# Fitting a nanobody to a bacterial Spo0A homolog

A binder at this site had to satisfy two kinds of chemistry at once. Aromatic and aliphatic side chains offered nonpolar surface to bury, but lysines and acidic residues lay among them, and covering a charge without giving it a partner is costly. The target was a bacterial homolog of stage 0 sporulation protein A, possibly a single domain of it, and the binder was a nanobody. All structures and binding outcomes described here came from computation, not from experiment.

Target sequence: MPKKKIMVIDDNKEFLEELQEMLNLTGYDTVVFSDGTSALKMVSKIKPDVILLDLKLGKKSGFHVASELKRFRKTANIPIIGMTGFYVEKEHAKRMNTVGVKTFLIKPFDSSEAIAKIKAVLKKKK

Starting nanobody: EVQLVESGGGVVQPGGSLRLSCVASRIDISDNVMAWYRQTPGNQRDWLATIDFMDEKIYADSVKGRFTVSRDNAKNTVYLQMNSLRPEDTALYYCRDKSGNYWGQGTLVTVSS

Predicted structure:
Amino acid sequence: MPKKKIMVIDDNKEFLEELQEMLNLTGYDTVVFSDGTSALKMVSKIKPDVILLDLKLGKKSGFHVASELKRFRKTANIPIIGMTGFYVEKEHAKRMNTVGVKTFLIKPFDSSEAIAKIKAVLKKKK
Amino acid sequence: EVQLVESGGGVVQPGGSLRLSCVASRIDISDNVMAWYRQTPGNQRDWLATIDFMDEKIYADSVKGRFTVSRDNAKNTVYLQMNSLRPEDTALYYCRDKSGNYWGQGTLVTVSS
Repeated sequence: MPKKKIMVIDDNKEFLEELQEMLNLTGYDTVVFSDGTSALKMVSKIKPDVILLDLKLGKKSGFHVASELKRFRKTANIPIIGMTGFYVEKEHAKRMNTVGVKTFLIKPFDSSEAIAKIKAVLKKKK
Repeated sequence: EVQLVESGGGVVQPGGSLRLSCVASRIDISDNVMAWYRQTPGNQRDWLATIDFMDEKIYADSVKGRFTVSRDNAKNTVYLQMNSLRPEDTALYYCRDKSGNYWGQGTLVTVSS
């Protein structure tokens, strides 16, 4: 029985490790990347069912990563959950929407909140 | 400055219903992500529901199907409709602005016969 695959992209390695452990214990197959460039190179091979994407990825914007994912047919339909650790206003959300990030989690978030968001996104995929 | 004021708590019998309100000041909830939490003595606050500015709603498994989050942007108010209440729902209920990281002071809900 294949598990749903979650890709997490965030430059905070401690957070990645914690989130990967929690999602794996929940029953997901979780692959993590600490930078957008590495994630973009691997996404077509990994074929994740959902991507959790930090909108602040150190030197590169998470918006750039989202835009690149939407540009290619093989990856354009993978749902993206944005992760942000600060103020999210309606105008910021409109910008996220233009690059295909239609939903998000605000750090810090509870593990149950992240799981609920992932379930909701996977349900809409069908 | 920013204030979130919860109300609507009280004592109700099992199976009953309550509607909690969270009135915000000095923020515009139409631009923000709002959430409800609850806390029992000696425990951490538990996340219950989130509503974003596109009206997307998510719920913790423990309340899904019984609780409904909503908002009225004109009144700058977030609601939590709680149906089919159980004794284990007894808690202090908090409203949170997740976008700005502000908390209310809480409203007490007691479910007992």

Residues are numbered sequentially along each chain, without an antibody numbering scheme.

In the starting model, the nanobody's V33 in CDR1 rested on the target's strand residues F104 and I106, while F53 in CDR2 lay against the target's V88, K90, A93 and F104. Framework residue W47 covered the target's D110, S112, E113 and A116, with a backbone hydrogen bond to D110, and the nanobody's I58 sat against the target's helical A116 and K117. On the polar side, the nanobody's T50 hydrogen-bonded to the target's E113, and its E56, D61 and K98 formed salt bridges with the target's K124, K119 and E113, respectively.

Each round mutated the current lead and was judged against it. Mutations always refer to the nanobody.

## Round 1: N32R and M54F

The N32R and M54F pair was predicted to help binding. In CDR2, M54 had made no lasting contact, whereas F54 settled against the target's helical A93. A rigid, flat ring plausibly covers an alanine better than a flexible methionine does. Position 32 in CDR1 held no stable contact as either asparagine or arginine. The visible gain was therefore at 54, though the credit could not be divided. Both mutations were carried forward.

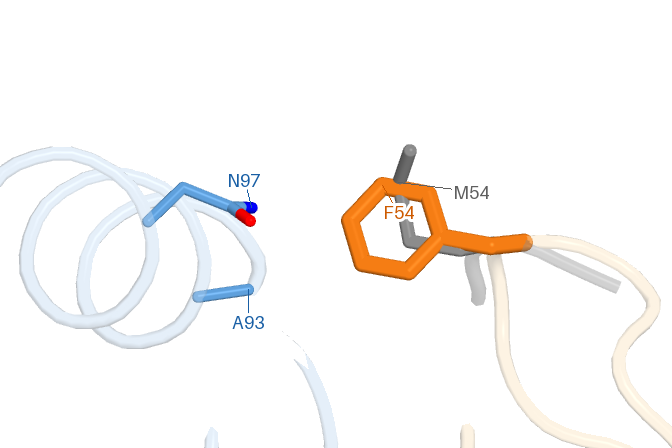
M54F near the target's A93 and N97, with the old side chain in gray, the new one in orange and target residues in blue. The close-ups each come from a single predicted structure, whose polar contacts are dashed; the text counts only contacts that most of the models share.

## Round 2: F53Y and F54K

The F53Y, F54K variant was expected to be less able to bind the target. Y53 kept the target's A93 and F104 but exchanged V88 for K90. K54 gave up A93 and hydrogen-bonded to the backbone of the target's K102. In CDR3, S99 lost its main-chain hydrogen bond with the target's Y87, and N101 left the target's F86. Making this part of CDR2 more polar may have unsettled the fit, but neither mutation could be blamed alone. The lead stood.

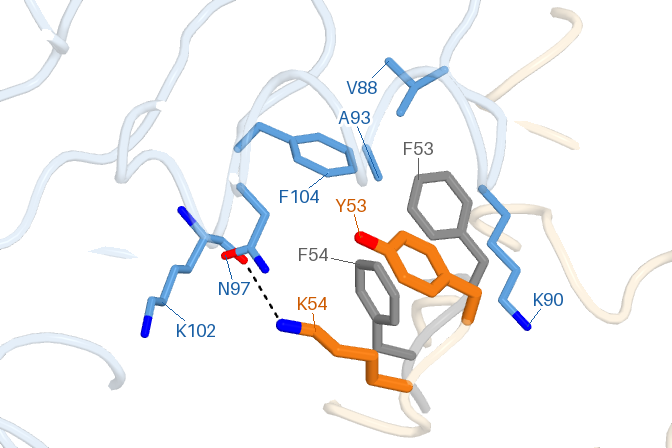
F53Y and F54K with the target's V88, K90, A93, N97, K102 and F104.

## Round 3: I58M and N101V

With I58M and N101V, modelled recognition of the target was far poorer than in the current lead. M58 in CDR2 still lay against the target's A116 and K117, but the nanobody's T50 lost its hydrogen bond to the target's E113. In CDR3, V101 only grazed the target's F86, where asparagine had fitted closely. Shape at either position could have been responsible, and both mutations were dropped.

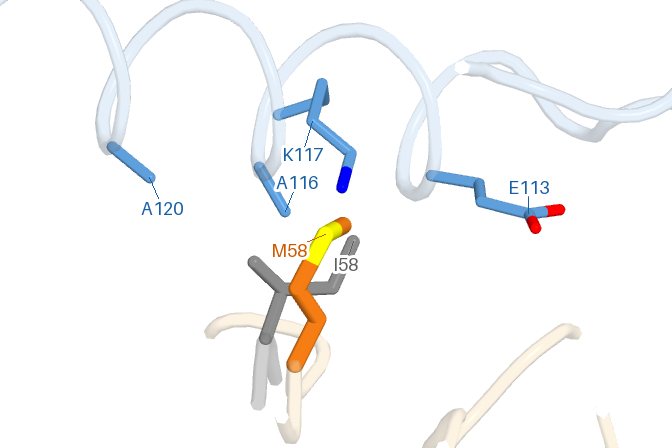
I58M beside the target's E113, A116, K117 and A120.

## Round 4: I58R

Following I58R, the target was predicted to be bound far more weakly than by the current lead. The complex could not be modelled reliably, so there were no new contacts to read. Isoleucine had rested on the target's A116 and K117, and a long, cationic side chain would presumably be a poor match for a methyl group and a neighbouring positive charge. I58 stayed.

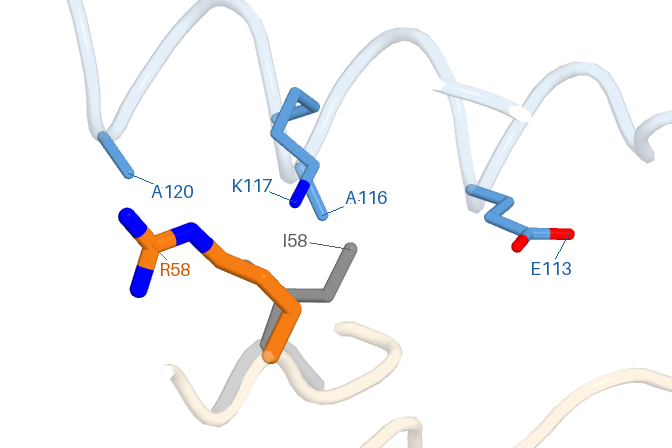
I58R with the target's E113, A116, K117 and A120.

## Round 5: G100Y

With G100Y, computed affinity for the target increased. The CDR3 glycine had only brushed the target's Y87. Tyrosine lay against both Y87 and E89 of that target loop and hydrogen-bonded to E89. The gain probably reflected its dual character, a ring for the nonpolar surface and a hydroxyl suited to a carboxylate. This variant became the current lead.

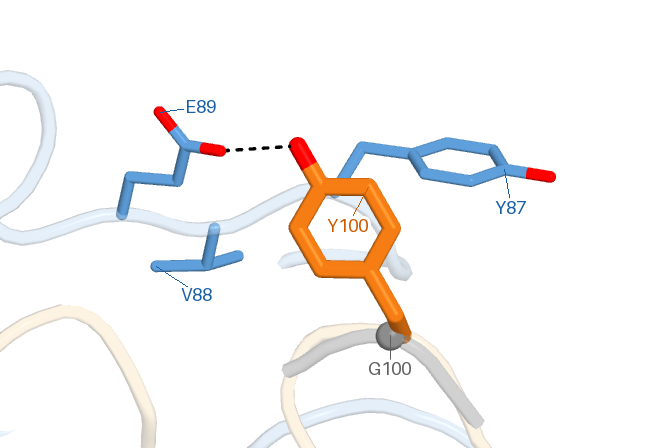
G100Y beside the target's Y87, V88 and E89.

## Round 6: D31N

In the calculations, D31N appeared to boost binding. The CDR1 aspartate had placed a negative charge close to the target's E89. Asparagine, nearly the same size but neutral and able to donate hydrogen bonds, nestled against E89 and bonded both to it and to the backbone of the target's K90. A likely repulsion had become an attraction with little change in shape. N31 was carried forward.

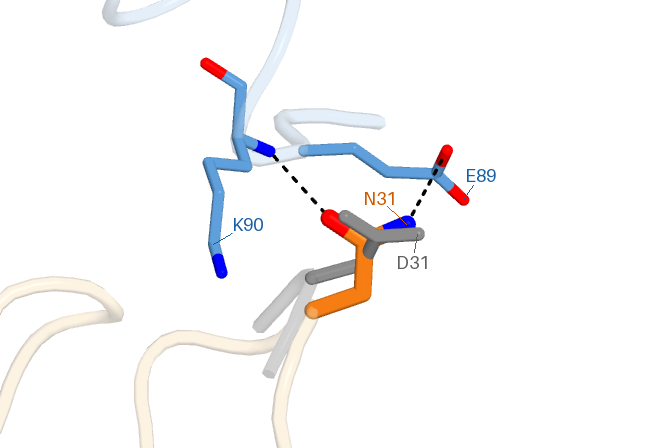
D31N with the target's E89 and K90.

## Round 7: R32K

The R32K change was predicted to hurt binding. R32 in CDR1 had been at the fringe of the target's E89, and lysine formed a salt bridge with it. However, the neighbouring N31 lost its hydrogen bond to the backbone of the target's K90. Exposed salt bridges often yield little once desolvation is paid for, and this one may not have covered the loss. The lead kept R32.

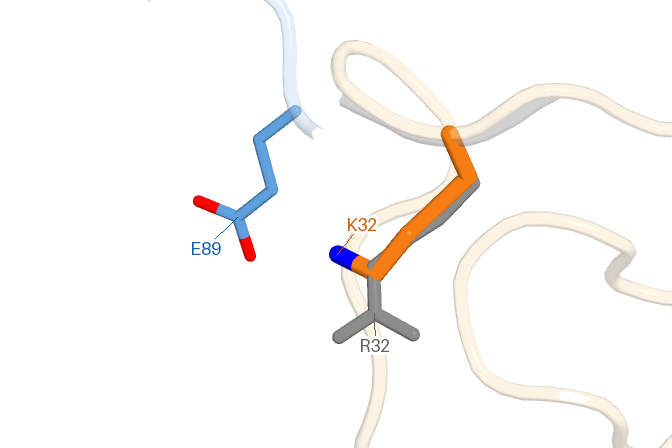
R32K next to the target's E89.

## Round 8: I58F and Y100T

Together, I58F and Y100T were expected to leave the nanobody much less able to bind. F58 shifted from the target's A116 to A120 while keeping K117. T100 still met the target's Y87 but no longer reached E89, and the nanobody's N31 lost its hold on the target's E89 and K90. Shortening residue 100 may have released that loop, though the bulkier ring at 58 could also have contributed. Neither mutation was kept.

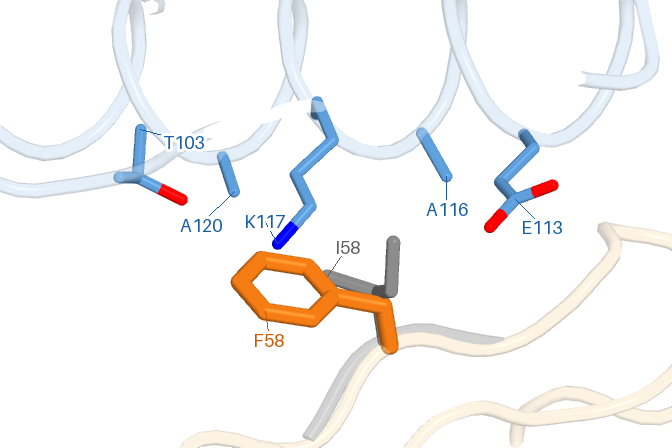
I58F among the target's T103, E113, A116, K117 and A120.

## Round 9: F54Q and I58Y

In the F54Q, I58Y variant, predicted recognition fell far below that of the current lead. F54 had by then been covering the target's K90 and A93, whereas glutamine merely skimmed the target's K102. Y58 left the target's A116, lay against K117 and A120, and hydrogen-bonded to T103 and K117. The nanobody's N31 and T50 lost their hydrogen bonds to the target's E89 and E113, respectively. The new polar contacts apparently did not repay what was displaced, and the lead was unchanged.

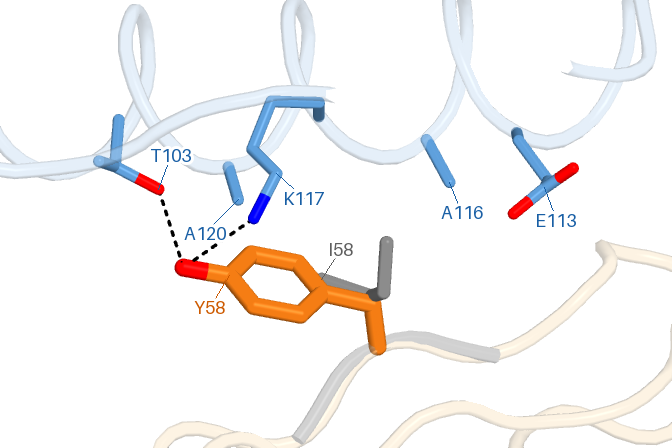
I58Y with the target's T103, E113, A116, K117 and A120.

## Round 10: V33I

After V33I, the target was expected to be bound less well than by the current lead. Valine had spanned the target's F104 and I106, but isoleucine touched only I106, and the nanobody's N31 came away from the target's E89 and K90. The space over the strand seemed tight enough that one extra carbon could displace CDR1. V33 was retained.

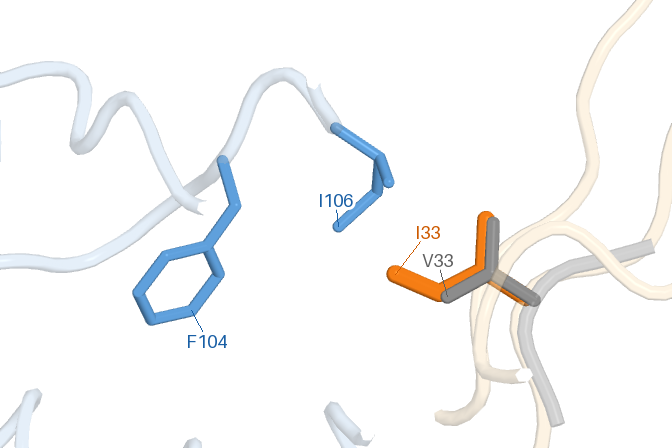
V33I over the target's F104 and I106.

## Round 11: N31P and F53W

With N31P and F53W, predicted affinity decreased. P31 stayed against the target's E89 and made a main-chain hydrogen bond with K90, but lost the bond to E89, proline having no donor to offer. W53 kept the phenylalanine's contacts with the target's V88, E89, K90, A93 and F104 and added a hydrogen bond to the V88 backbone.

Elsewhere, the nanobody's R32 gained a salt bridge to the target's E89 and F54 reached the target's K94, while V33 slipped off the target's F104. With gains and losses so mixed, the contacts did not clearly explain the decline. Both mutations were set aside.

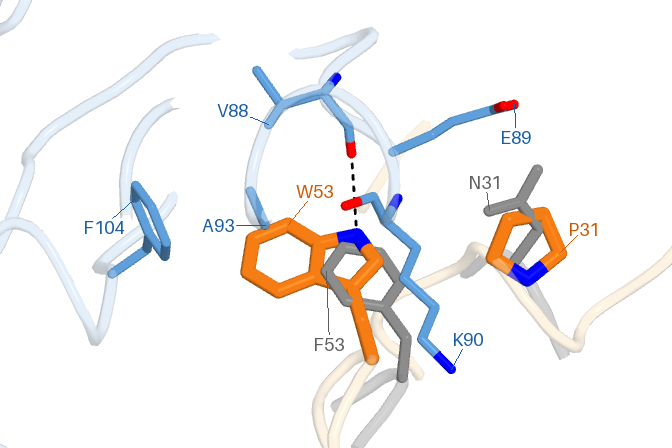
F53W and N31P with the target's V88, E89, K90, A93 and F104.

## Round 12: F53R

By the computed comparison, F53R appeared to compromise binding severely. No trustworthy arrangement of the complex emerged. The phenylalanine had occupied a largely nonpolar patch formed by the target's V88, A93 and F104, edged by E89 and K90. Arginine would presumably bring a charge into that patch without replacing the ring's fit. The lead kept F53.

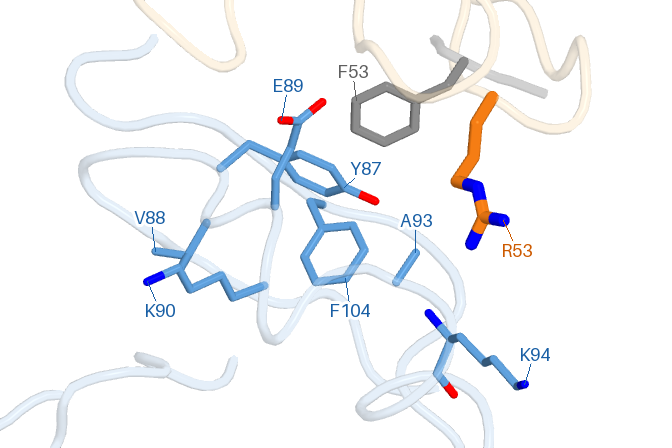
F53R amid the target's Y87, V88, E89, K90, A93, K94 and F104.

## Round 13: S99N

The S99N change was predicted to hurt binding badly. Like serine, the CDR3 asparagine made a main-chain hydrogen bond with the target's Y87 and bonded to the backbone of V88, so its own contacts did not account for the result. The nanobody's N31, however, lost its interactions with the target's E89 and K90. The larger side chain may have nudged the loop that CDR1 and CDR3 both gripped. S99 remained.

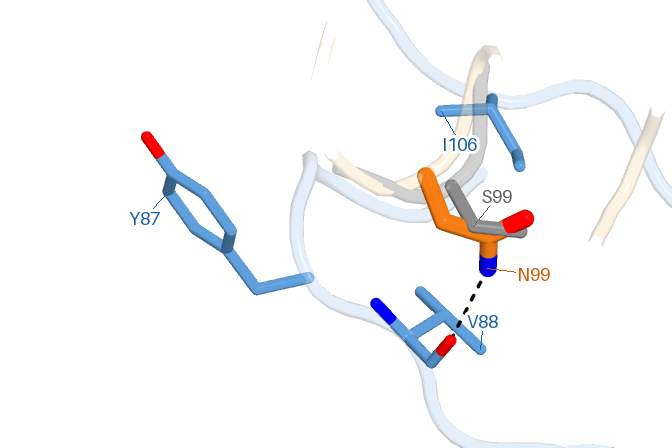
S99N near the target's Y87, V88 and I106.

## Round 14: N101I

The N101I variant was modelled as far less able to bind the target. Isoleucine made no persistent contact where asparagine had rested on the target's F86. The nanobody's S99 gained contact with the target's Y87, but N31 again let go of the target's E89 and K90. Valine in round 3 had also drawn away from F86, suggesting that β-branched side chains fitted this CDR3 position poorly, however hydrophobic they were. The mutation was discarded.

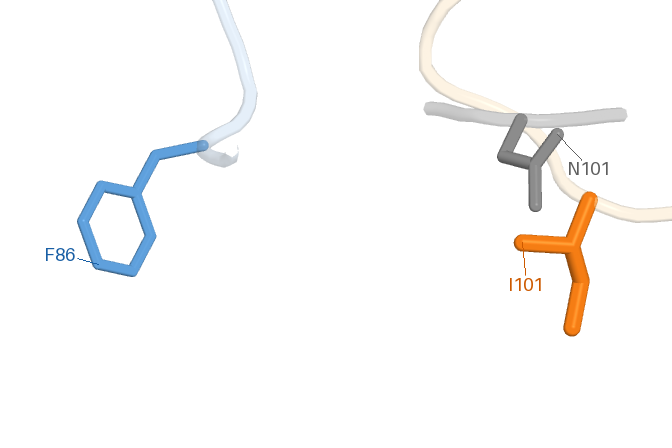
N101I beside the target's F86.

## Round 15: F54R

In the F54R variant, computed recognition was poorer than in the current lead. Arginine abandoned the target's K90 and A93 for a hydrogen bond to the backbone of K102, and the nanobody's N31 lost the target's E89 and K90. Lysine and glutamine had turned toward K102 as well. This single mutation supported the inference that a long polar side chain was no substitute for a ring over A93. F54 stayed.

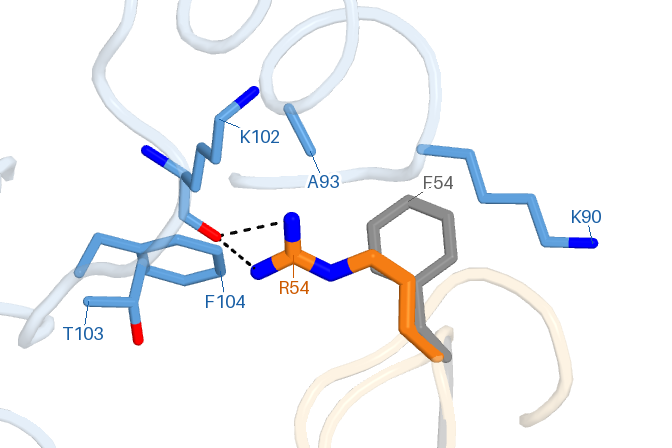
F54R with the target's K90, A93, K102, T103 and F104.

## Round 16: I58Q

Following I58Q, the target was predicted to be bound more weakly than by the current lead. Glutamine kept the target's K117 but lost A116, and the nanobody's T50 no longer bonded to the target's E113. Every variant replacing I58 had fared worse, although methionine, phenylalanine and tyrosine were tested only alongside other mutations. A compact, branched hydrocarbon seemed the best match for this helix face, and the lead was retained.

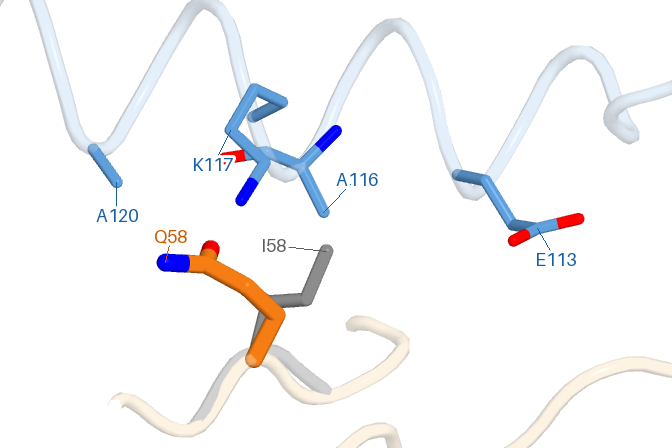
I58Q against the target's E113, A116, K117 and A120.

## The resulting nanobody

The best design was the lead from round 6, carrying D31N, N32R, M54F and G100Y. It was predicted to bind far better than the starting nanobody, and its interface was modelled with confidence.

Final sequence: EVQLVESGGGVVQPGGSLRLSCVASRIDISNRVMAWYRQTPGNQRDWLATIDFFDEKIYADSVKGRFTVSRDNAKNTVYLQMNSLRPEDTALYYCRDKSYNYWGQGTLVTVSS

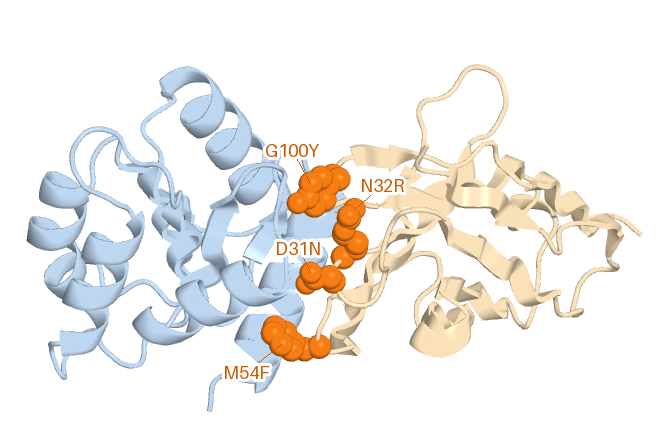
The whole final complex, with the target in pale blue, the nanobody in pale orange and the side chains that differ from the start as orange spheres.

## What this target wanted from a binder

Along the target's loop from F86 to E89 and the adjoining K90, the predictions favored neutral hydrogen-bonding partners of the right size. In the nanobody these were asparagine at 31, a small serine at 99 and tyrosine at 100, with asparagine at 101 resting on the target's F86. Many weaker variants lost some or all of N31's contacts, even when the mutation lay elsewhere.

On the nonpolar surfaces, the predictions favored valine at 33 over the target's F104 and I106, phenylalanines at 53 and 54 around the target's A93, and isoleucine at 58 against the target's A116 and K117. The nanobody's W47, T50, E56, D61 and K98 completed the interface along the target's D110 to K124 stretch, but were never varied.

The predictions argued against an acid facing the target's E89, arginine at 53, 54 or 58, extra bulk at 33 or 99, and β-branching at 101. A new salt bridge or hydrogen bond tended not to help when it came at the expense of contacts already in place.